How does an antibody grip a surface where greasy side chains lie beside charged ones and exposed backbone? This largely helical site on a bacterial phosphoribosylglycinamide formyltransferase offers leucines to cover, but also a glutamate, a lysine and peptide groups that are costly to bury without a partner.

The target sequence: MSIRTDIKTILAENDMSITNLAKLMTEASGKYYSQSNISQKLMRGTLKFEEAKLIGTLLGYELKYIRTKSYLN

The starting antibody Fv: VH: QVQLQQSGPRLVRPSQTLSLTCAISGDSVSSRYVWWSWIRQSPSRGLEWLGRTYVYSPDLNYYAVSVKSRITVNPDTSRNQFTLQLNSVTPEDTALYYCARTSMGSGYGGGFAYWGQGTLVTVSS VL: QSALTQPASVSGSPGQSITISCTGTSSNIGGHYGVSWYQQHPDKAPKVLLYDVSKRASGVSSRFSGSKSGNTASLTISGLQAEDQADYHCSSGDSDGRVVFGGGTKLTVL

Predicted structure:
């Protein structure tokens, strides 16, 4: 799964447009985002980890590393 | 018909903690994409935004630089309210305190459409 | 000192138009953080008039309009009425994710 697909999935789950997401990210961070900025970052794979984390936080998600279990167990 | 009803003490002694409560009706403190804020007003400083909370992450709780070392704003989902705690108060914290609600994206940190009735807090010995 | 600068007072006669300014910096008014305007009558909470620079809140008369140019936002009240006599405040988001207010303007209707 790509970051683009994962972000689009959670946007759809929350009925959230990229236009509105950009407004929320701007308000929450103080850094300006536009619909075209976010769309291009998703298309080009240039979304920063901190930006993906902010998107998750706004929509009610958390990014985690989950330790894998040994396949012998 | 969102309504914000404030409660809390009107007199607080210097060095104590000021605690105010804003009870919400016609909406939920758990509404997504809503900022719950505290704002105060005094003759010397006018309106001053103090901080805000978002119920789904404390990482999005922002506070004014002037008070950030002393302030906490917390949602309370069980009582459908949110609170202000301002520690170590001085007479300079004497003001009329308001709670307020903003839908995210409505005006980038300034579209406070719903206000509480106000609580005049005096800090003196 | 308020982060945003407003005139302390303005006055006008019934039927006239008046403009109240709100000046900040590129980090707030001049950025992409929105501007809101509030009317406050004595002993009342502020009431939002405009948000996002020029959008009127529900139930607000079209006599109230807003704009900005560079680092200055403006509230214009046309067809001034006695009931418009009040304090007027501006606010903006900023580049740190915070909100800043102007010092307020007392409007007198003569």
């Amino acid at each position: 799964m790509s970051i683009r697909t994962d972000i689009k999935t959670i946007l759809a789950e929350n009925d959230m447009s990229i236009t509105n997401l950009a407004k929320l990210m701007t308000e929450a961070s103080g850094k300006y985002y536009s619909q075209s900025n976010i769309s291009q970052k998703l298309m080009r794979g240039t979304l920063k980890f901190e930006e993906a984390k902010l998107i998750g936080t706004l929509l009610g998600y958390e990014l985690k590393y989950i330790r894998t279990k040994s396949y012998l167990n | 018909q969102v309504q914000l009803q404030q409660s809390g003490p009107r007199l607080v002694r210097p060095s104590q903690t000021l605690s105010l409560t804003c009870a919400i009706s016609g909406d939920s403190v758990s509404s997504r994409y809503v900022w719950w804020s505290w704002i105060r007003q005094s003759p010397s400083r006018g309106l001053e935004w103090l901080g805000r909370t978002y119920v789904y992450s404390p990482d999005l709780n922002y506070y004014a630089v002037s008070v950030k070392s002393r302030i906490t704003v917390n949602p309370d989902t069980s009582r459908n309210q949110f609170t202000l705690q301002l520690n170590s108060v001085t007479p300079e914290d004497t003001a009329l305190y308001y709670c307020a609600r903003t839908s995210m994206g409505s005006g980038y940190g300034g579209g406070f459409a719903y206000w509480g009735q106000g609580t005049l807090v005096t800090v003196s010995s | 000192q308020s982060a945003l600068t407003q005139p302390a007072s303005v006055s006008g006669s019934p039927g006239q138009s008046i403009t109240i300014s709100c000046t900040g910096t590129s980090s707030n008014i001049g950025g992409h953080y929105g501007v809101s305007w509030y009317q406050q009558h004595p002993d009342k909470a502020p009431k939002v008039l405009l948000y996002d620079v020029s959008k009127r809140a529900s139930g607000v008369s079209s006599r109230f309009s807003g704009s900005k140019s560079g680092n200055t936002a403006s509230l214009t009240i046309s067809g001034l009425q006695a009931e418009d006599q009040a304090d007027y405040h501006c606010s903006s988001g900023d580049s740190d994710g915070r909100v800043v207010f102007g010092g307020g303007t007392k409007l007198t209707v003569l």

All structures and outcomes here come from comparing computed models of the complex, not from measurement. Numbering is sequential along each chain, and binder residues are marked heavy or light. Each mutant is compared with the template, the best design so far.

At the start, heavy Tyr33 and Met104 cover target Leu24 and nearby hydrophobic residues. Heavy Trp35 and the backbones of heavy Gly105 and Tyr108 hydrogen-bond to target Glu27, while heavy Arg32 and Tyr54 bond to the target backbone at Leu59 and Leu58, respectively.

Were the binder to carry heavy Ser106→Asn, how would it fare against the target? Likely on par with the template, which stays. The serine only grazes target Glu27 and the asparagine makes no lasting contact, so little seems at stake in this exchange.

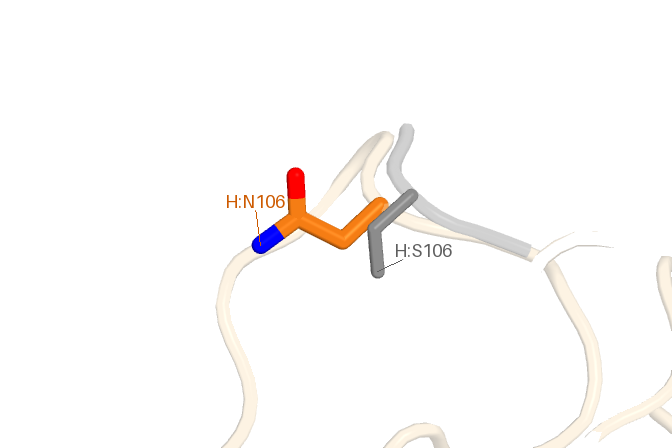
Heavy Ser106→Asn, with the old side chain gray and the new one orange; target residues, blue in close-ups, are too distant to appear here. These views use one predicted model apiece and draw its polar contacts as dashes; the description keeps to bonds found in a majority of the models.

Assume heavy Gly105→Asp is introduced. Is binding predicted to drop? Yes, it is. The glycine backbone bonds to target Glu27, whereas the mutant cannot be placed reliably on the target. Repulsion between neighbouring carboxylates is a plausible cause.

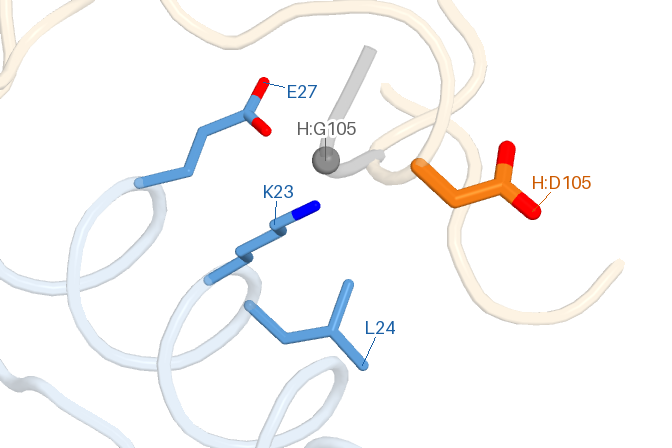
Heavy Gly105→Asp with target Lys23, Leu24 and Glu27.

Is the heavy Gly105→Leu mutant worse at binding than the template? No, it is predicted to be better, and it becomes the template. The backbone bond to target Glu27 gives way to packing against target Asn20 and Leu24. There is evidently room for a side chain here, and a nonpolar one probably suits the neighbouring leucine as aspartate does not.

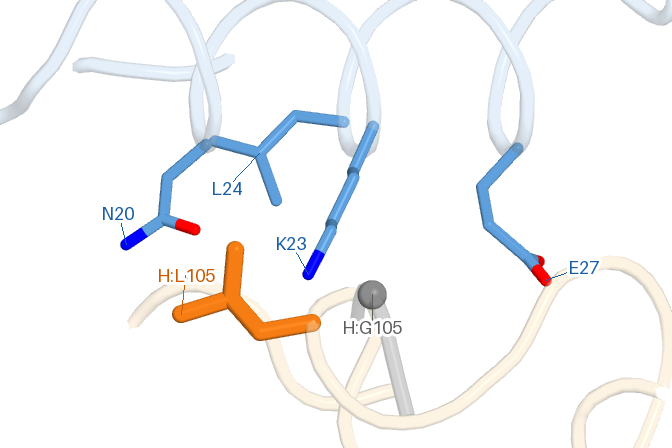
Heavy Gly105→Leu with target Asn20, Lys23, Leu24 and Glu27.

Does the antibody bind better with heavy Tyr54→Trp? Yes, by prediction, and the mutation is kept. Tyrosine bonds to the backbone of target Leu58, while tryptophan lies against target Thr57 and Leu58. Among other shifts, heavy Arg32 moves its backbone bonding from target Leu59 to Thr57 and Leu58. The broader ring may bury enough surface to outweigh the lost bond.

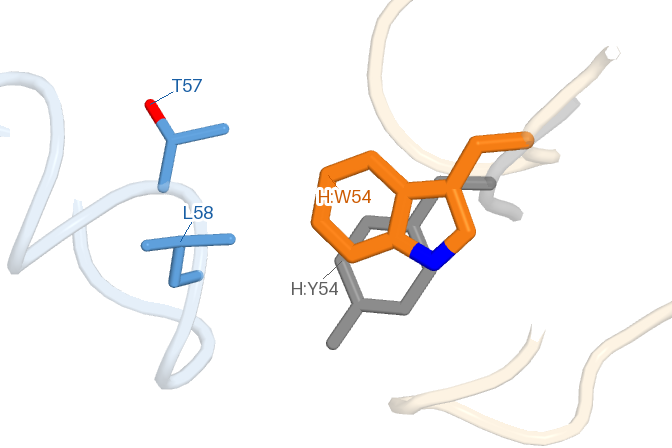
Heavy Tyr54→Trp with target Thr57 and Leu58.

How would a binder carrying heavy Arg32→Ser + Trp35→Tyr + Met104→Asn fare? Likely far worse than the template. In the template, the arginine bonds to the backbone of target Thr57 and Leu58, the tryptophan engages target Glu27 and Ala28, and the methionine covers target Leu24. The mutant has no dependable binding geometry, and with all three altered together, none can be singled out.

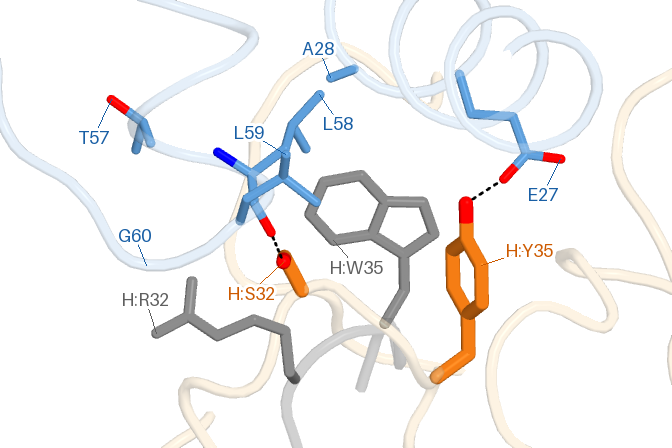
Heavy Arg32→Ser + Trp35→Tyr with target Glu27, Ala28 and Thr57 through Gly60.

Suppose heavy Trp35→Leu + heavy Leu105→Phe + light Tyr33→Ser are introduced. Is binding predicted to drop? No, it is predicted to rise, and all three enter the template. Heavy Leu35 gives up the tryptophan's bond and packing, merely brushing target Glu27, and light Ser33 loses the bond to the backbone of target Gly30. Heavy Phe105 keeps the contacts with target Asn20 and Leu24.

Elsewhere, heavy Trp54 now reaches target Ala28 and Leu54, and heavy Tyr33 trades packing on target Met16 and Leu59 for a bond to the backbone of Leu58. This resettling may explain the gain, which cannot be assigned to any one mutation.

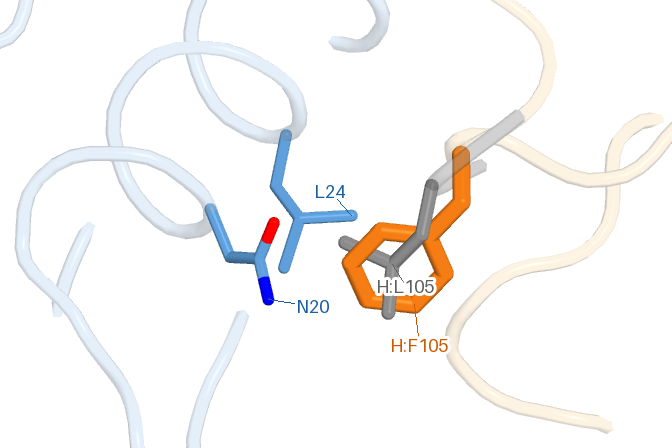
Heavy Leu105→Phe with target Asn20 and Leu24.

Is the heavy Gly107→Arg + light Gly97→Leu mutant a poorer binder than the template? Yes, it is predicted to be far poorer. The glycines only skim target Glu27 and Gly30, respectively, and the mutant yields no trustworthy complex. Large side chains may crowd the interface or distort loops that depend on glycine's flexibility.

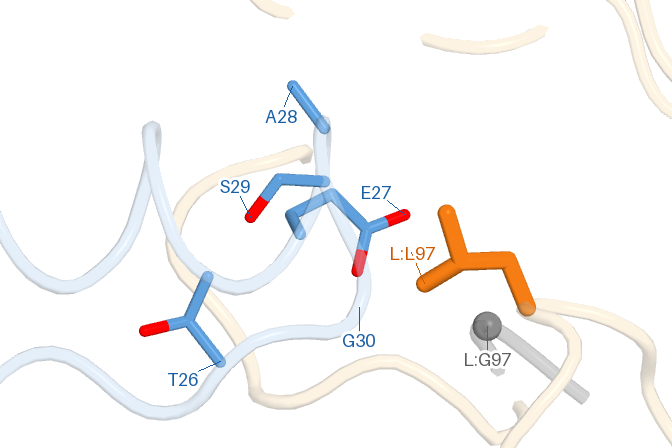
Light Gly97→Leu with target Thr26 through Gly30.

Does heavy Arg32→Trp improve binding? No, the computed binding is far worse. Arginine bonds to the backbone of target Thr57 and rests on Leu58; tryptophan meets only target Gly60, and heavy Trp54 loses target Leu54. A rigid ring probably cannot reach the backbone as the long, flexible arginine does.

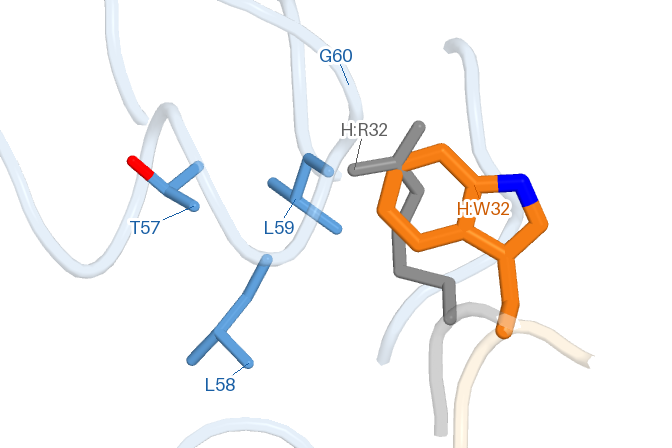
Heavy Arg32→Trp with target Thr57, Leu58, Leu59 and Gly60.

Were the binder to carry heavy Arg32→Phe + Leu35→Ile, how would it compare? Likely worse than the template. Phenylalanine spreads over target Thr57 through Gly60, and isoleucine presses on target Glu27, which leucine hardly reaches. Yet the arginine's bond to the Thr57 backbone is gone. Added packing apparently does not replace it, although the isoleucine may share responsibility.

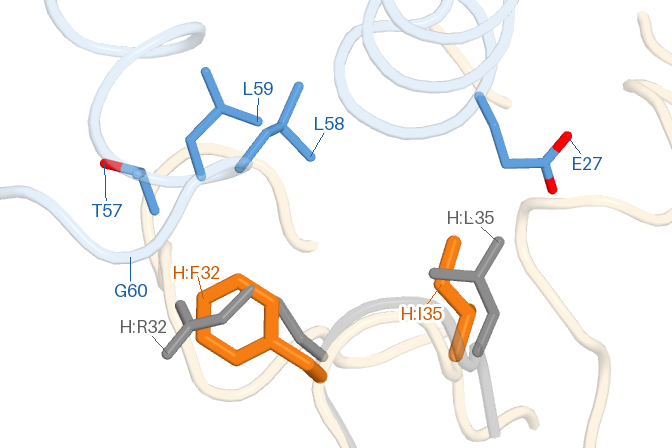
Heavy Arg32→Phe + Leu35→Ile with target Glu27 and Thr57 through Gly60.

Assume heavy Tyr56→His + Gly107→Ala are introduced. Is binding expected to fall? No, it is expected to stay level, and the template is unchanged. Histidine loses a faint contact with target Thr57, while alanine, like glycine, just grazes target Glu27. Nearby gains and losses may cancel: heavy Tyr33 regains target Met16, for example, as heavy Trp54 leaves target Ala28 and Leu54.

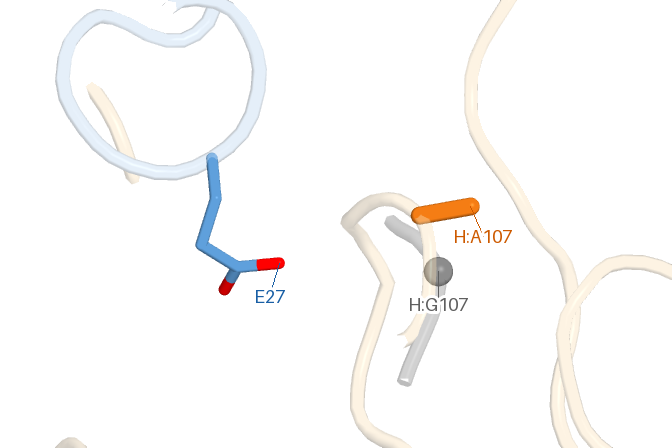
Heavy Gly107→Ala with target Glu27.

Is the heavy Tyr33→Val mutant worse at binding than the template? Yes, it is modelled as worse. Tyrosine covers target Leu24 and Leu58 and bonds to the latter's backbone, whereas valine retains only Leu24. Hydrophobicity alone seems insufficient here, since valine lacks both the reach of the ring and its hydroxyl.

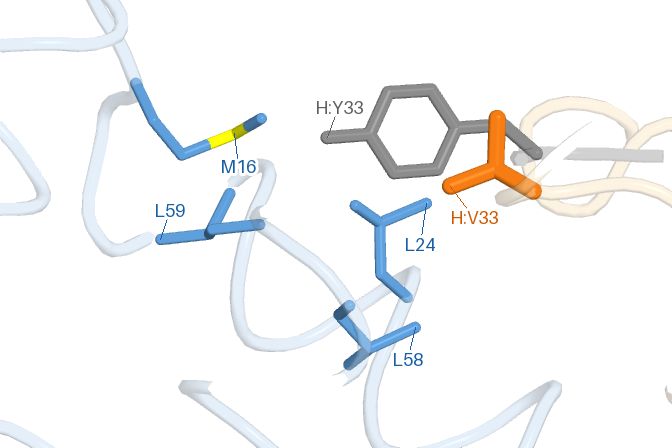
Heavy Tyr33→Val with target Met16, Leu24, Leu58 and Leu59.

Does the antibody bind better with heavy Tyr33→Arg + Arg52→Tyr + Tyr56→Thr? No, it is predicted to bind far worse. In the template, heavy Tyr33 covers target leucines, heavy Arg52 bonds to the backbone of target Glu27 and Ala28, and heavy Tyr56 is peripheral. No reliable arrangement emerges for the mutant. Putting a charge among leucines and removing the arginine that holds the backbone could each be costly.

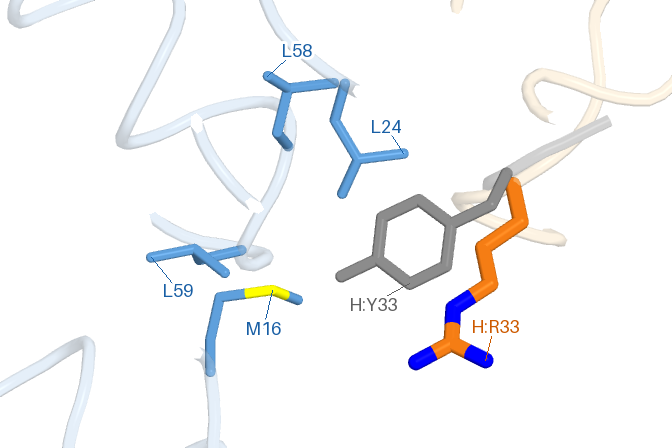
Heavy Tyr33→Arg with target Met16, Leu24, Leu58 and Leu59.

How would the binder fare with heavy Arg32→Glu + heavy Gly109→Ala + light Asp96→Glu? Likely far worse than the template. Heavy Glu32 keeps none of the arginine's hold on target Thr57 and Leu58, while the other two positions remain in marginal contact with target Glu27 and Gly30. A carboxylate cannot donate a hydrogen bond to a backbone carbonyl, making the charge reversal the leading suspect, though it is not tested alone.

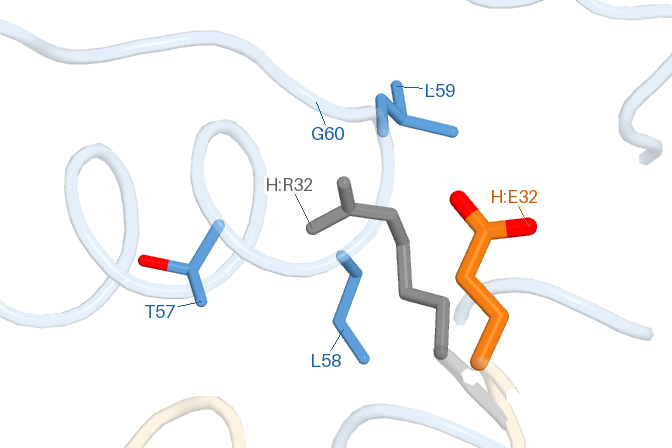
Heavy Arg32→Glu with target Thr57, Leu58, Leu59 and Gly60.

Suppose heavy Trp54→Tyr + Phe105→Gly are introduced. Is binding predicted to drop? Yes, it is. Both restore starting residues. Tyrosine scarcely reaches target Thr57, where tryptophan spans Ala28, Leu54, Thr57 and Leu58, and glycine exchanges packing on target Asn20 and Leu24 for a backbone bond to Glu27. As with the earlier single mutations, nonpolar coverage appears valuable at both positions.

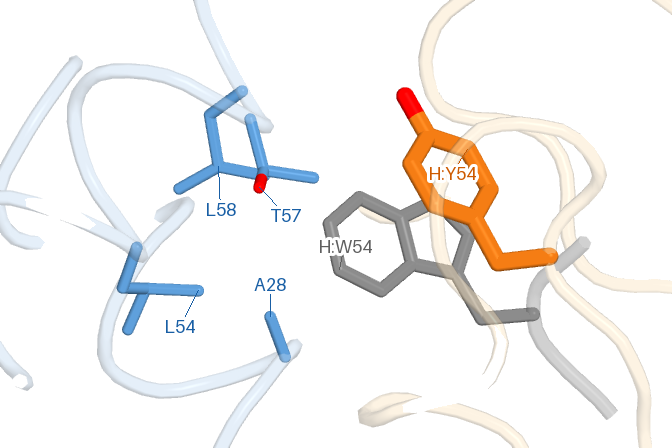
Heavy Trp54→Tyr with target Ala28, Leu54, Thr57 and Leu58.

Is the heavy Trp54→Tyr + Tyr56→Gln + Met104→Asn mutant a weaker binder than the template? Yes, far weaker by prediction. It replaces the broadly packed tryptophan, a tyrosine at the rim, and a methionine lying against target Leu24, Glu27 and Ala28; its own placement is uncertain. Both mutants containing heavy Asn104 fare very badly, suggesting that a short polar side chain is unsuitable there, but both carry other mutations.

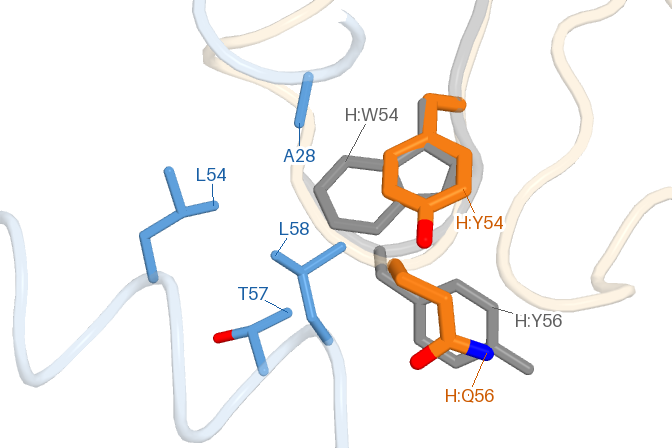
Heavy Trp54→Tyr + Tyr56→Gln, laid onto the template's pose, with target Ala28, Leu54, Thr57 and Leu58.

Does the antibody bind better with heavy Phe105→Leu + Gly111→Val? Yes, predicted binding improves, and this becomes the template. Leucine keeps the packing on target Asn20 and Leu24 and adds a backbone hydrogen bond with target Lys23, while heavy Tyr108 lets go of target Glu27. Neither residue at heavy position 111 steadily touches the target. Valine might shape the loop, but the two effects cannot be separated.

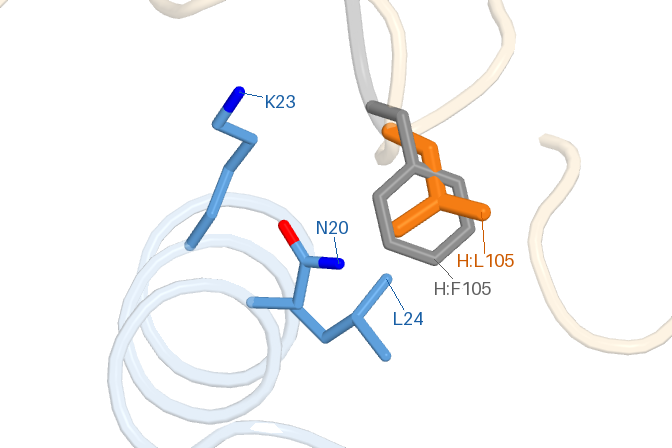
Heavy Phe105→Leu with target Asn20, Lys23 and Leu24.

Were the binder to carry heavy Tyr108→Arg, how would it fare? Likely worse than the template. Tyrosine lies along target Lys23 and Thr26; arginine instead leans on target Glu27, with no salt bridge evident. The ring's packing seems worth more than a positive charge near the glutamate, perhaps because the lysine is also close.

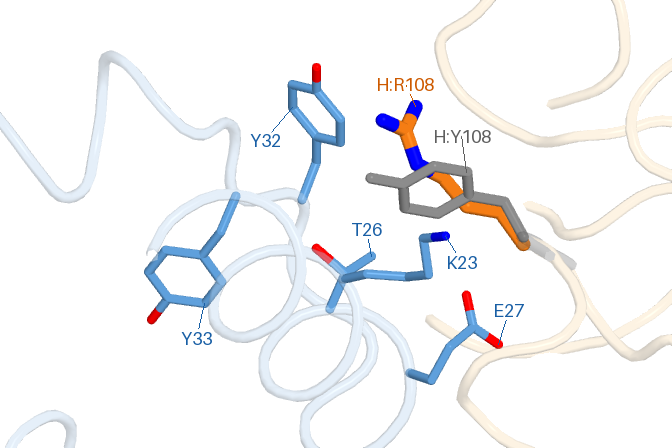
Heavy Tyr108→Arg with target Lys23, Thr26, Glu27, Tyr32 and Tyr33.

Assume heavy Gly107→Asn is introduced. Is binding expected to drop? Yes, a drop is predicted. Glycine brushes target Glu27 and asparagine has no persistent contact, a difference too small to explain the result. Since alanine is tolerated in a double mutant, the loop may accommodate only small residues here.

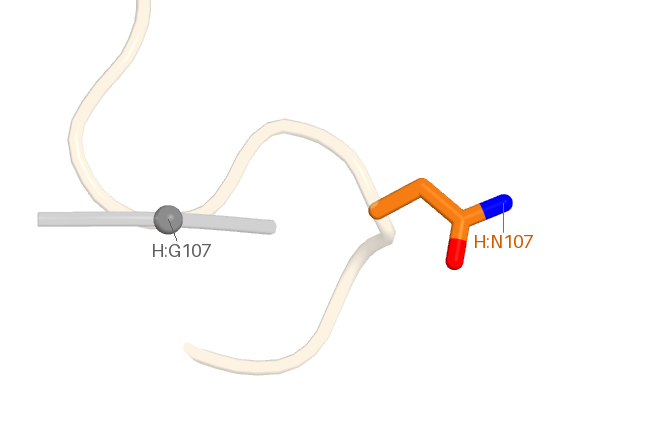
Heavy Gly107→Asn, with the old binder laid onto the new pose and no target residue near enough to draw.

The best design overall is the template formed by heavy Phe105→Leu + Gly111→Val. Relative to the start, it carries heavy Trp35→Leu + Tyr54→Trp + Gly105→Leu + Gly111→Val, along with light Tyr33→Ser. It is predicted to bind far better than the starting antibody, and its interface is modelled with confidence.

Its sequence: VH: QVQLQQSGPRLVRPSQTLSLTCAISGDSVSSRYVLWSWIRQSPSRGLEWLGRTWVYSPDLNYYAVSVKSRITVNPDTSRNQFTLQLNSVTPEDTALYYCARTSMLSGYGGVFAYWGQGTLVTVSS VL: QSALTQPASVSGSPGQSITISCTGTSSNIGGHSGVSWYQQHPDKAPKVLLYDVSKRASGVSSRFSGSKSGNTASLTISGLQAEDQADYHCSSGDSDGRVVFGGGTKLTVL

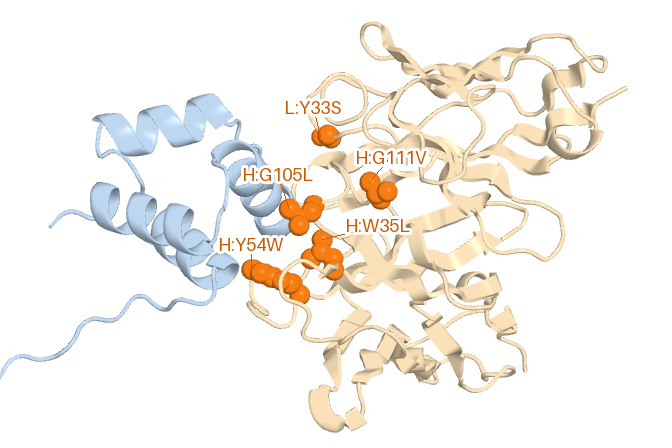
The whole final complex, with the target pale blue, the binder pale orange and side chains that differ from the start as orange spheres.

The predictions favor a binder that covers the target's leucines while hydrogen-bonding to the backbone beside them, chiefly through the heavy chain. For packing, they favor tryptophan at heavy 54, against target Ala28, Leu54, Thr57 and Leu58; a sizeable nonpolar residue such as leucine at heavy 105, against target Asn20 and Leu24; and tyrosine at heavy 108, along target Lys23 and Thr26. Heavy Tyr33 combines packing with a bond to the target backbone, as does heavy Arg32, for which every replacement tried belongs to a poorer mutant.

Heavy Met104 and Arg52 also look worth keeping, although neither is changed alone. Target Glu27 finds partners in the backbones of heavy Gly109 and Gly110, heavy Leu60 and Tyr62 meet target Ser29, and light His32 rests on target Tyr32.

The predictions argue against an aromatic residue, and probably an acidic one, at heavy 32, a short side chain at heavy 33, aspartate at heavy 105, residues much larger than alanine at heavy 107, and arginine at heavy 108. They do not favor preserving every hydrogen bond: those of the starting heavy Trp35, heavy Tyr54 and light Tyr33 are all given up in mutants that improve.